Editing an antibody Fv against a RelE/ParE family toxin

The surface covered by the binder was a pair of neighbouring helices and the short loop between them, where nonpolar side chains lay among aspartates and arginines. It belonged to a type II toxin-antitoxin system RelE/ParE family toxin from Gordonia malaquae. Every structure and every effect on binding described here came from computation, and none from experiment.

Target: MDPGDWQIVLSDEVDRWWGTLSPADTDRARVAINRLRTLGPRLRMPHSRQLSHSLWELRFRCDNAHQRINYTIDADRRIVTLTRFRKQRNNERNEVRRAQGALTRFQEGEHR

Starting Fv: VH: EVQLQQSGPELVQPGASVKISCKTSGYTFTYAYMHWVKQSHGKSLEWIGGIMPLNGRTSYKQSFKDKATLTVDKSSSTAYMELNSLTSEDSAVYYCATIPEGYWGQGTLVTVSA VL: DILLTQSPAILSVSPGERVSFSCRASQSEDVIMHWFQQRINGSPRLLIEYTDELASGIPSRFSGSGSGTDFTLTINSVESEDIADYYCQQSESDTYTFGSGTKLEIK

Structure prediction before any mutation:
């Protein structure tokens, strides 16, 4: 029996972006987040991809674009979002680098 | 577990107003639009509007802009819909819902007496 | 607003038959469709989200497909508990629209 749902924590970047969404796009994003909340580390393609040991990418469509939210899995069944970007032809490398930077800052804050 | 608990049935006079509540639990209320849907007897579902608790942003179907007012109380995780200037055409079951995930309230029957 | 036209208004089938529900959107846009079931005296229940993704707890006999303006809900082997009204629902920009519904009857 599963112990319960995962706790999703929105970073400031993701929170601000969330507030810009229309009703329809909010519902699309919320469905994606709820898949993550229910399945956690079990969520797989096409909805999630692991980018590195501690970095994952949530994948969904909203706002007429392919959206990505990068996240890490923390202790105590907690999933912490880091960055969000709209997938474009050639922006993935830069956005993954940015997500890794955000992950590093989060990990350093945990040890303060 | 997710629960959307609506206020009880309303019997009202034409011209009056009614305020329906939708108390929620078991999900993160702040980040999900709360939607309201009308269903007249024997008829299809009709979307009224939605409200984002995070910032109070609302969206309404055009035909309901002057009929319905959506509000939220984040501290109690409760959404409200006020219907004004009621007529017999407003008699229906009204649902609150988080539509894409399929969490719906049990419905609130509003009956406008002739 | 996008209008959703569901056809037919009533489907009457025997237990075990395959049935398909049609929903057509009035505009040629990148429309994403959700499907709901409503049994008599019940609240609507999500079946299919995002055109073809089965909602949590929904039996695998249900499936969805479509793109553009034409969308289909399919039950591959109808059971008596599937007697209900079925609605398509789209969300584009700031507004939502439900289809007129298709009633499923079991012979």

Binder residues carry H: or L: for the heavy or light chain, and target residues have no prefix. Numbering is sequential along each chain rather than by an antibody scheme. Each step edited the reference, meaning the best design so far, and was compared with it.

Step 1 made L:I32A and L:S93K. The isoleucine, in CDR-L1, had packed against R28, while the serine, in CDR-L3, had hydrogen-bonded through backbone atoms to S22 and A24. Modelled with the target, the variant was seemingly a much stronger binder, and it became the reference. The alanine only grazed R28 and the lysine kept the serine's bonds, so the contacts left the gain unexplained.

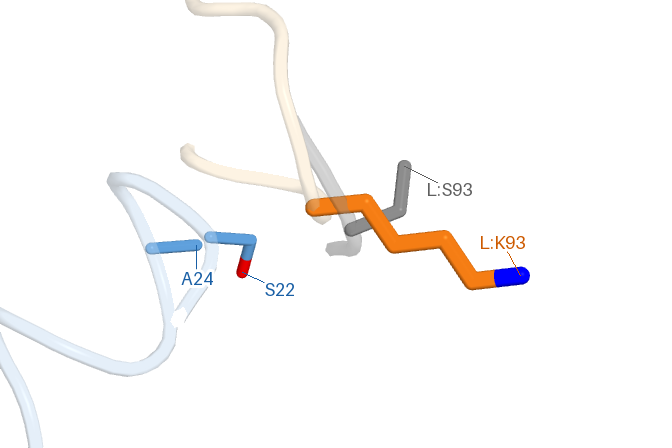
L:S93K beside S22 and A24, with the old side chain gray, the new one orange and target residues blue. Only one of the repeated predictions is pictured each time, with dashes for its possible hydrogen bonds; some don't hold up in repeat predictions, and the text doesn't count them.

Step 2 combined H:Y33W, H:P100I and L:D94S. The tyrosine, in CDR-H1, had rested on P23 and T26, the CDR-H3 proline on D27, and the aspartate on P23. The predicted interface was more stable, and all three edits were kept. The tryptophan added packing on S22 and a hydrogen bond to T26, the isoleucine still lay on D27, and the serine made little contact. A broader ring with a hydrogen-bond donor may have suited this spot, although its contribution was not isolated.

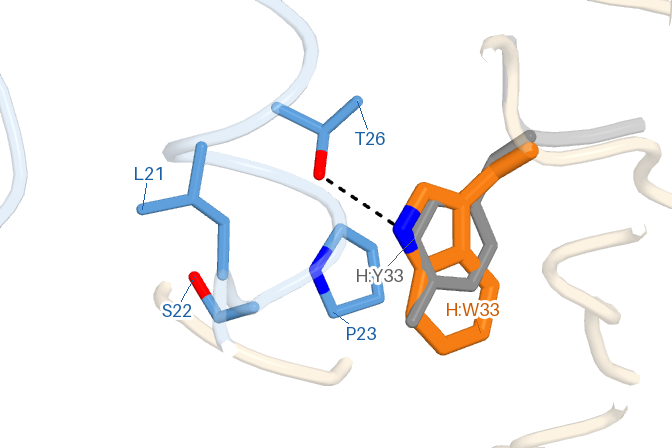
H:Y33W with target residues L21, S22, P23 and T26.

Step 3 made H:Y31R and L:Y96N. H:Y31 had packed against L10, D15 and W18 and hydrogen-bonded to the last two, while L:Y96 had lain on P23, bonding to its backbone and to D27. With these edits the modelled complex weakened greatly, and the reference stood. No reliable binding arrangement emerged. Each tyrosine had offered both a flat face and a distant hydroxyl, which the replacements probably could not imitate.

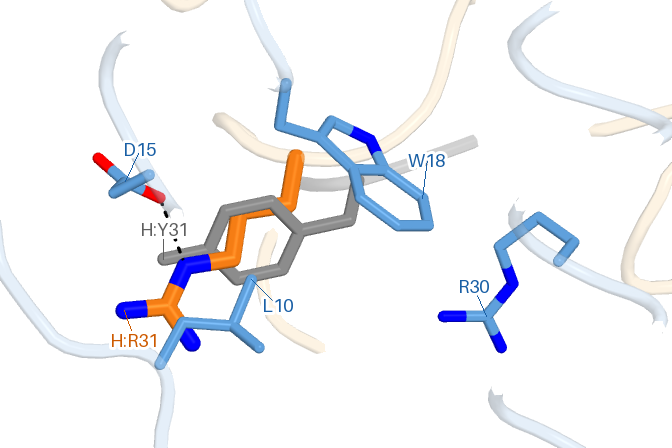
H:Y31R with L10, D15, W18 and R30.

Step 4 paired H:Y103K with L:K93N. The tyrosine had no lasting target contact, whereas the lysine, in this reference, formed salt bridges with D25 and D63 and a backbone bond with A24. The variant was predicted to bind far more weakly and was discarded. The asparagine bonded only to S22, and H:K103 stayed off the target. Losing a positive charge near the aspartates was one plausible cause.

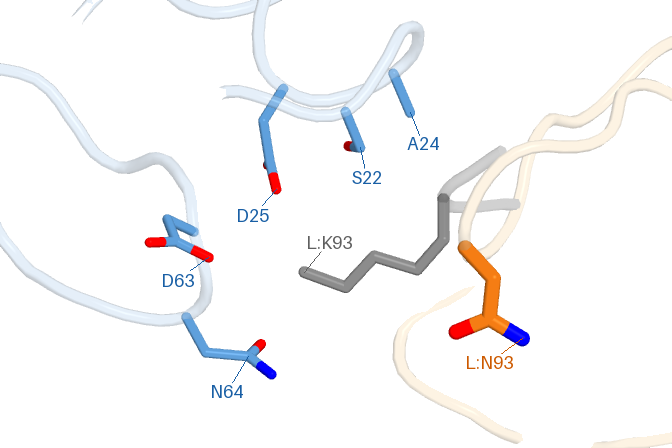
L:K93N with S22, A24, D25, D63 and N64.

Step 5 made H:Y27R and H:M52L. The tyrosine had only brushed R30, and the methionine, in CDR-H2, had brushed W18 and T26. The computed interface was more stable, and this design became the reference. The leucine scarcely reached G19, and the arginine sat near R37, a normally unfavorable pairing of like charges. Neither contact accounted for the improvement.

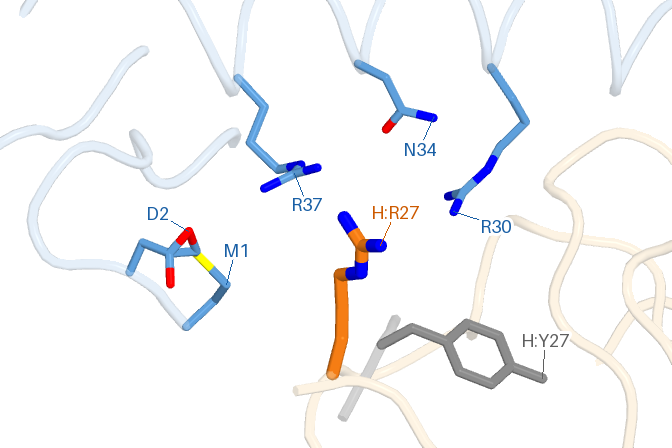
H:Y27R with M1, D2, R30, N34 and R37.

Step 6 introduced H:Y31W and L:S94L. The tyrosine had engaged L10, D15 and W18, and the serine had lightly touched S22 and P23. The edits weakened the predicted complex sharply and were dropped. The binder could not be placed with confidence. Both side chains had grown, so crowding was possible, as was a penalty for losing the tyrosine hydroxyl.

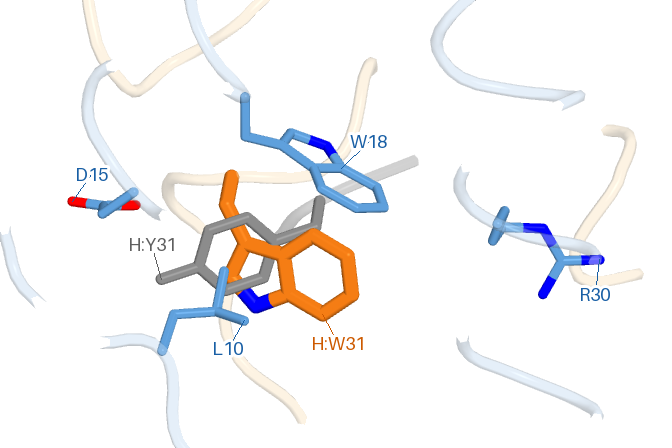
H:Y31W with L10, D15, W18 and R30.

Step 7 made H:F29Y and H:L54S. The phenylalanine had skimmed R30, and the leucine had packed against W18. In the model the variant seemed a much weaker binder, and it was set aside. H:Y29 still skimmed R30, but the serine made no steady contact and H:Y31 lost its hold on D15. Removing nonpolar cover from W18 may have loosened this end of the interface.

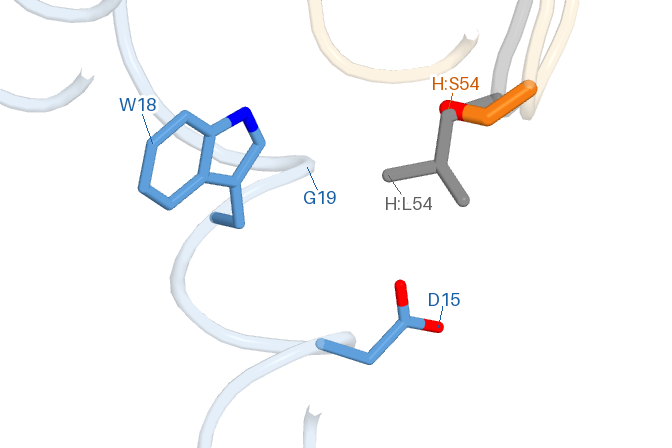
H:L54S with D15, W18 and G19.

Step 8 combined H:G26P and H:R27T. The glycine had been clear of the target, and the arginine close to R37. The interface was predicted to be about as stable as before, so the reference was retained. Neither new residue settled against the target. Arginine therefore seemed dispensable here, and removing its charge brought no evident benefit in this pairing.

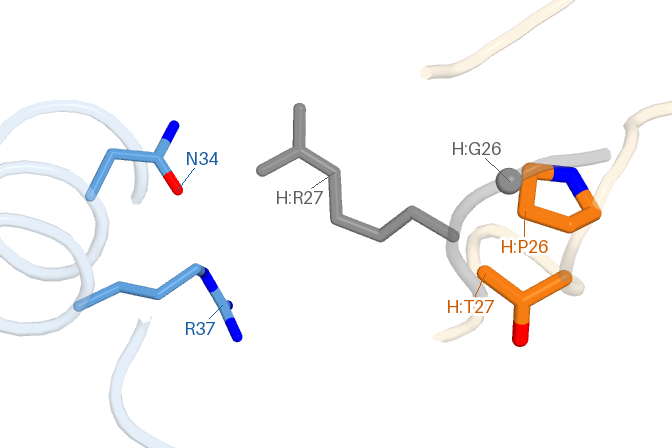
H:R27T and H:G26P with N34 and R37.

Step 9 made H:G26R and H:H35F, replacing that same glycine and a histidine in slight contact with P23. As a result the computed complex weakened greatly, and neither edit was kept. The phenylalanine packed on P23, the new arginine found no partner, and H:R27 no longer lay near R37. These contacts did not explain the loss, though the larger ring might have disturbed packing within the Fv.

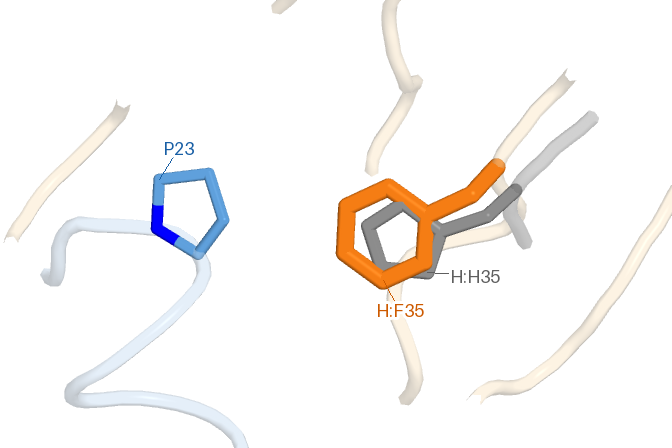
H:H35F with P23.

Step 10 brought together H:R27K, H:Y31F and L:Y50W. The arginine had neighboured R37, H:Y31 had bonded to D15 and W18, and L:Y50, in CDR-L2, had packed on R28 and V31. The modelled variant appeared to bind far more weakly and was rejected. Its position on the target was uncertain. Phenylalanine lacks the hydroxyl that probably held D15, but the other edits could also have been responsible.

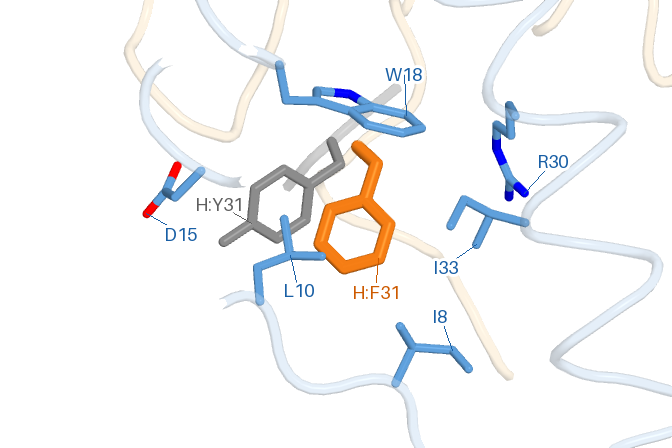
H:Y31F with I8, L10, D15, W18, R30 and I33.

Step 11 made H:L54H and H:S59G. The leucine had covered W18, and the serine had grazed P23. The predicted interface was less stable, and the reference held. The histidine packed against D15 and hydrogen-bonded to it, while the glycine had no stable contact. As in step 7, a polar replacement gave up W18, and new hydrogen bonds apparently did not compensate.

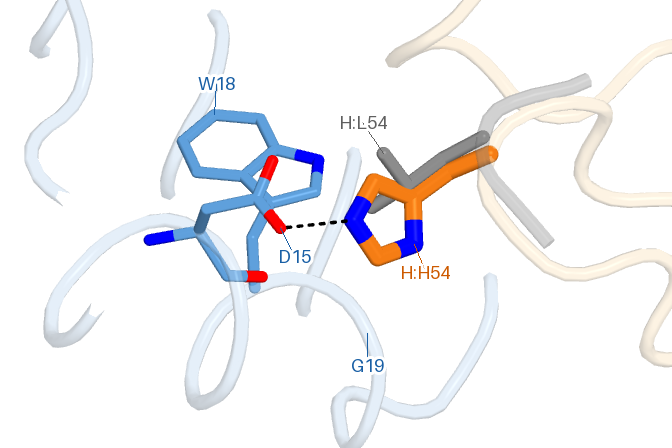
H:L54H with D15, W18 and G19.

Step 12 combined H:F29Y, H:E101R and L:Y96R. The phenylalanine had brushed R30, the CDR-H3 glutamate had formed a salt bridge with R30 and a hydrogen bond with N34, and the tyrosine had engaged P23 and D27. The edits greatly weakened the modelled complex and were abandoned. No dependable structure of the complex resulted. Reversing the charge opposite R30 and removing the ring from P23 were both likely liabilities.

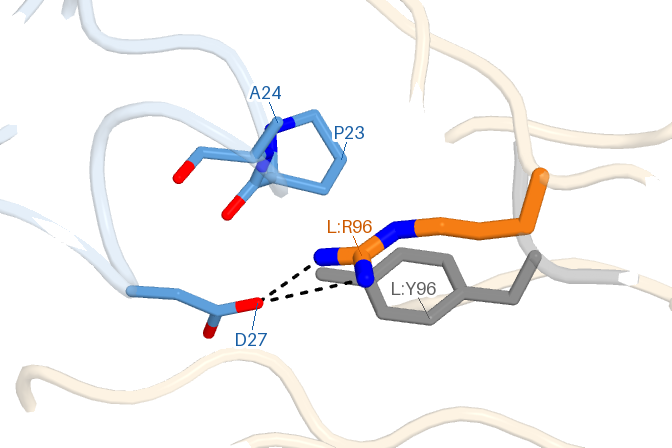
L:Y96R with P23, A24 and D27.

Step 13 made H:Y31E and H:E101D. The tyrosine had spanned L10, D15 and W18, and the glutamate had packed along R30 while pairing with it. The variant was predicted to be a weaker binder and was not adopted. H:E31 kept W18 and formed salt bridges with R30 and R37, but left L10 and D15. The shorter H:D101 retained its bonds to R30 and N34 without the packing. Added charge pairs seemed a poor exchange for close fit.

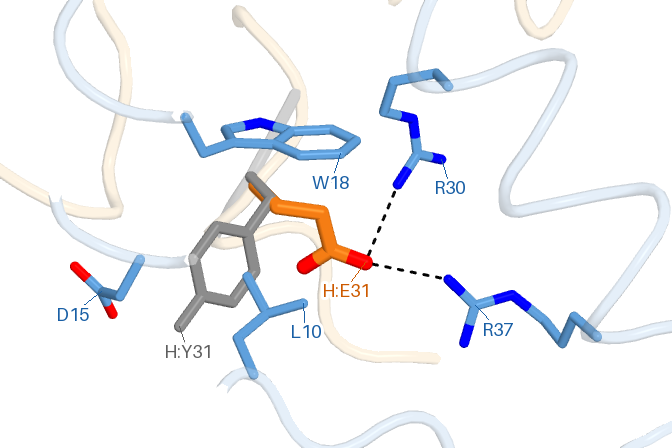
H:Y31E with L10, D15, W18, R30 and R37.

Step 14 paired H:A32Y with H:E101L. Both original residues had packed on R30, and the glutamate had also bonded to R30 and N34. The computed interface was less stable, leaving the reference unchanged. The tyrosine still packed on R30, but the leucine lost hold of the target. The missing carboxylate was the likelier cause, since leucine could make neither polar bond.

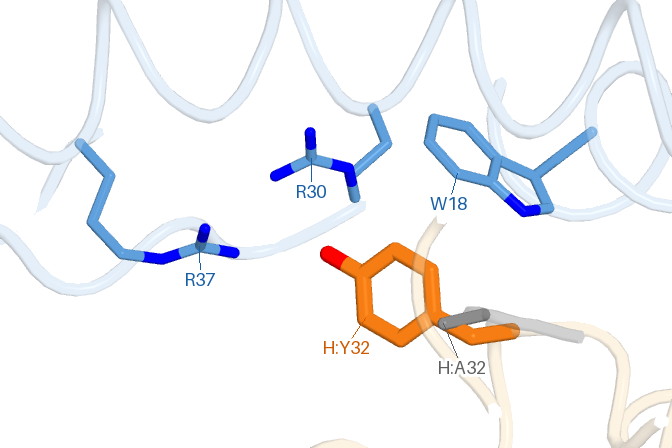
H:A32Y with W18, R30 and R37.

Step 15 made H:R57T and H:S59G in CDR-H2. The arginine had hydrogen-bonded to the backbone of G19 and L21, and the serine had lain at the edge of P23. With the pair, the predicted complex weakened severely, and both were discarded. The model gave no trustworthy placement. Threonine was probably too short to reach the carbonyls at the helix end, and the milder loss with H:S59G in step 11 also pointed toward the arginine.

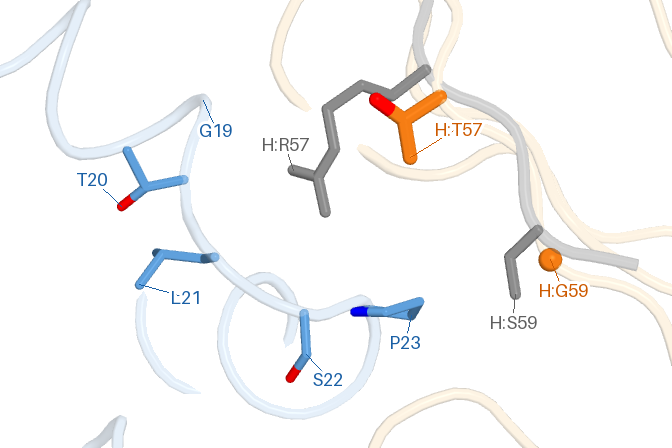
H:R57T and H:S59G with G19, T20, L21, S22 and P23.

Step 16 combined H:E101F and L:K93T. The glutamate had held R30 and N34, while the lysine, in this reference, showed only its backbone bond to A24. Modelled with the target, the variant seemed a far weaker binder and was not kept. The phenylalanine found no steady contact, and the threonine bonded to S22 instead of A24. L:Y50 also lost R28, and L:Y96 its bond to P23. Leaving R30 without its acidic partner probably contributed.

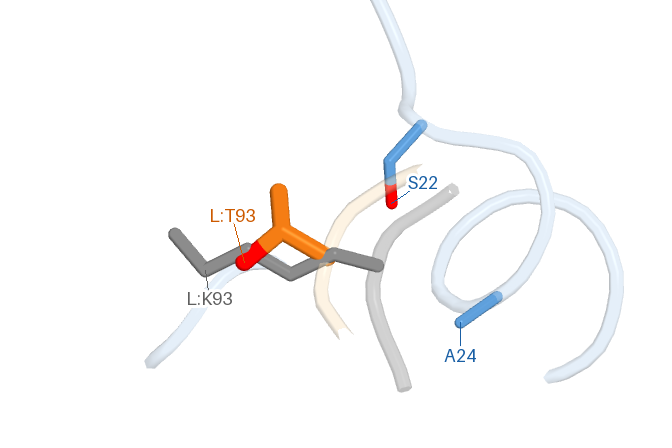
L:K93T with S22 and A24.

The best design overall was that of step 5, carrying H:Y27R, H:Y33W, H:M52L, H:P100I, L:I32A, L:S93K and L:D94S. Its interface was modelled with confidence, and it was predicted to bind much more strongly than the starting Fv.

Final Fv: VH: EVQLQQSGPELVQPGASVKISCKTSGRTFTYAWMHWVKQSHGKSLEWIGGILPLNGRTSYKQSFKDKATLTVDKSSSTAYMELNSLTSEDSAVYYCATIIEGYWGQGTLVTVSA VL: DILLTQSPAILSVSPGERVSFSCRASQSEDVAMHWFQQRINGSPRLLIEYTDELASGIPSRFSGSGSGTDFTLTINSVESEDIADYYCQQSEKSTYTFGSGTKLEIK

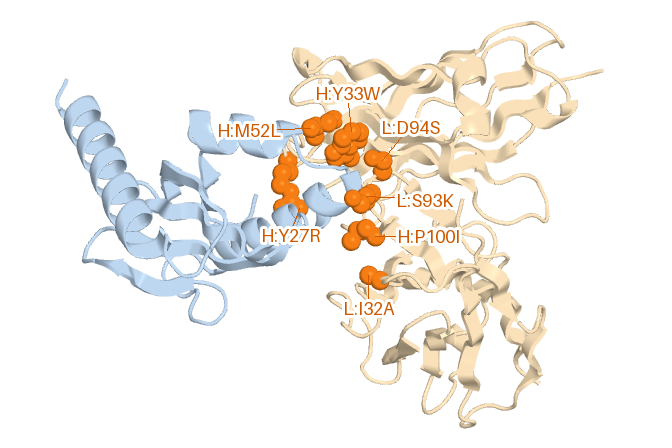
The final complex, with the target pale blue, the binder pale orange and side chains that differ from the start as orange spheres.

Because edits always came in groups, the preferences at single positions remained inferences. On the first helix and its surroundings, the predictions favored tyrosine at H:31 against L10, D15 and W18, nonpolar leucine at H:54 over W18, and a long hydrogen-bond donor, arginine, at H:57 for the backbone of G19 and L21. At the start of the second helix they favored tryptophan at H:33 on P23 and T26, tyrosine at L:96 on P23 and D27, and lysine at L:93 by A24 and the nearby aspartates. Farther along, they favored glutamate at H:101 for R30 and N34.

The predictions went against designs that replaced H:Y31, even with another aromatic, put a polar residue at H:54, shortened H:R57, removed the ring of L:Y96, or neutralized or reversed the charge at H:101. New salt bridges and hydrogen bonds did not rescue the designs that gave up packing on L10 or W18.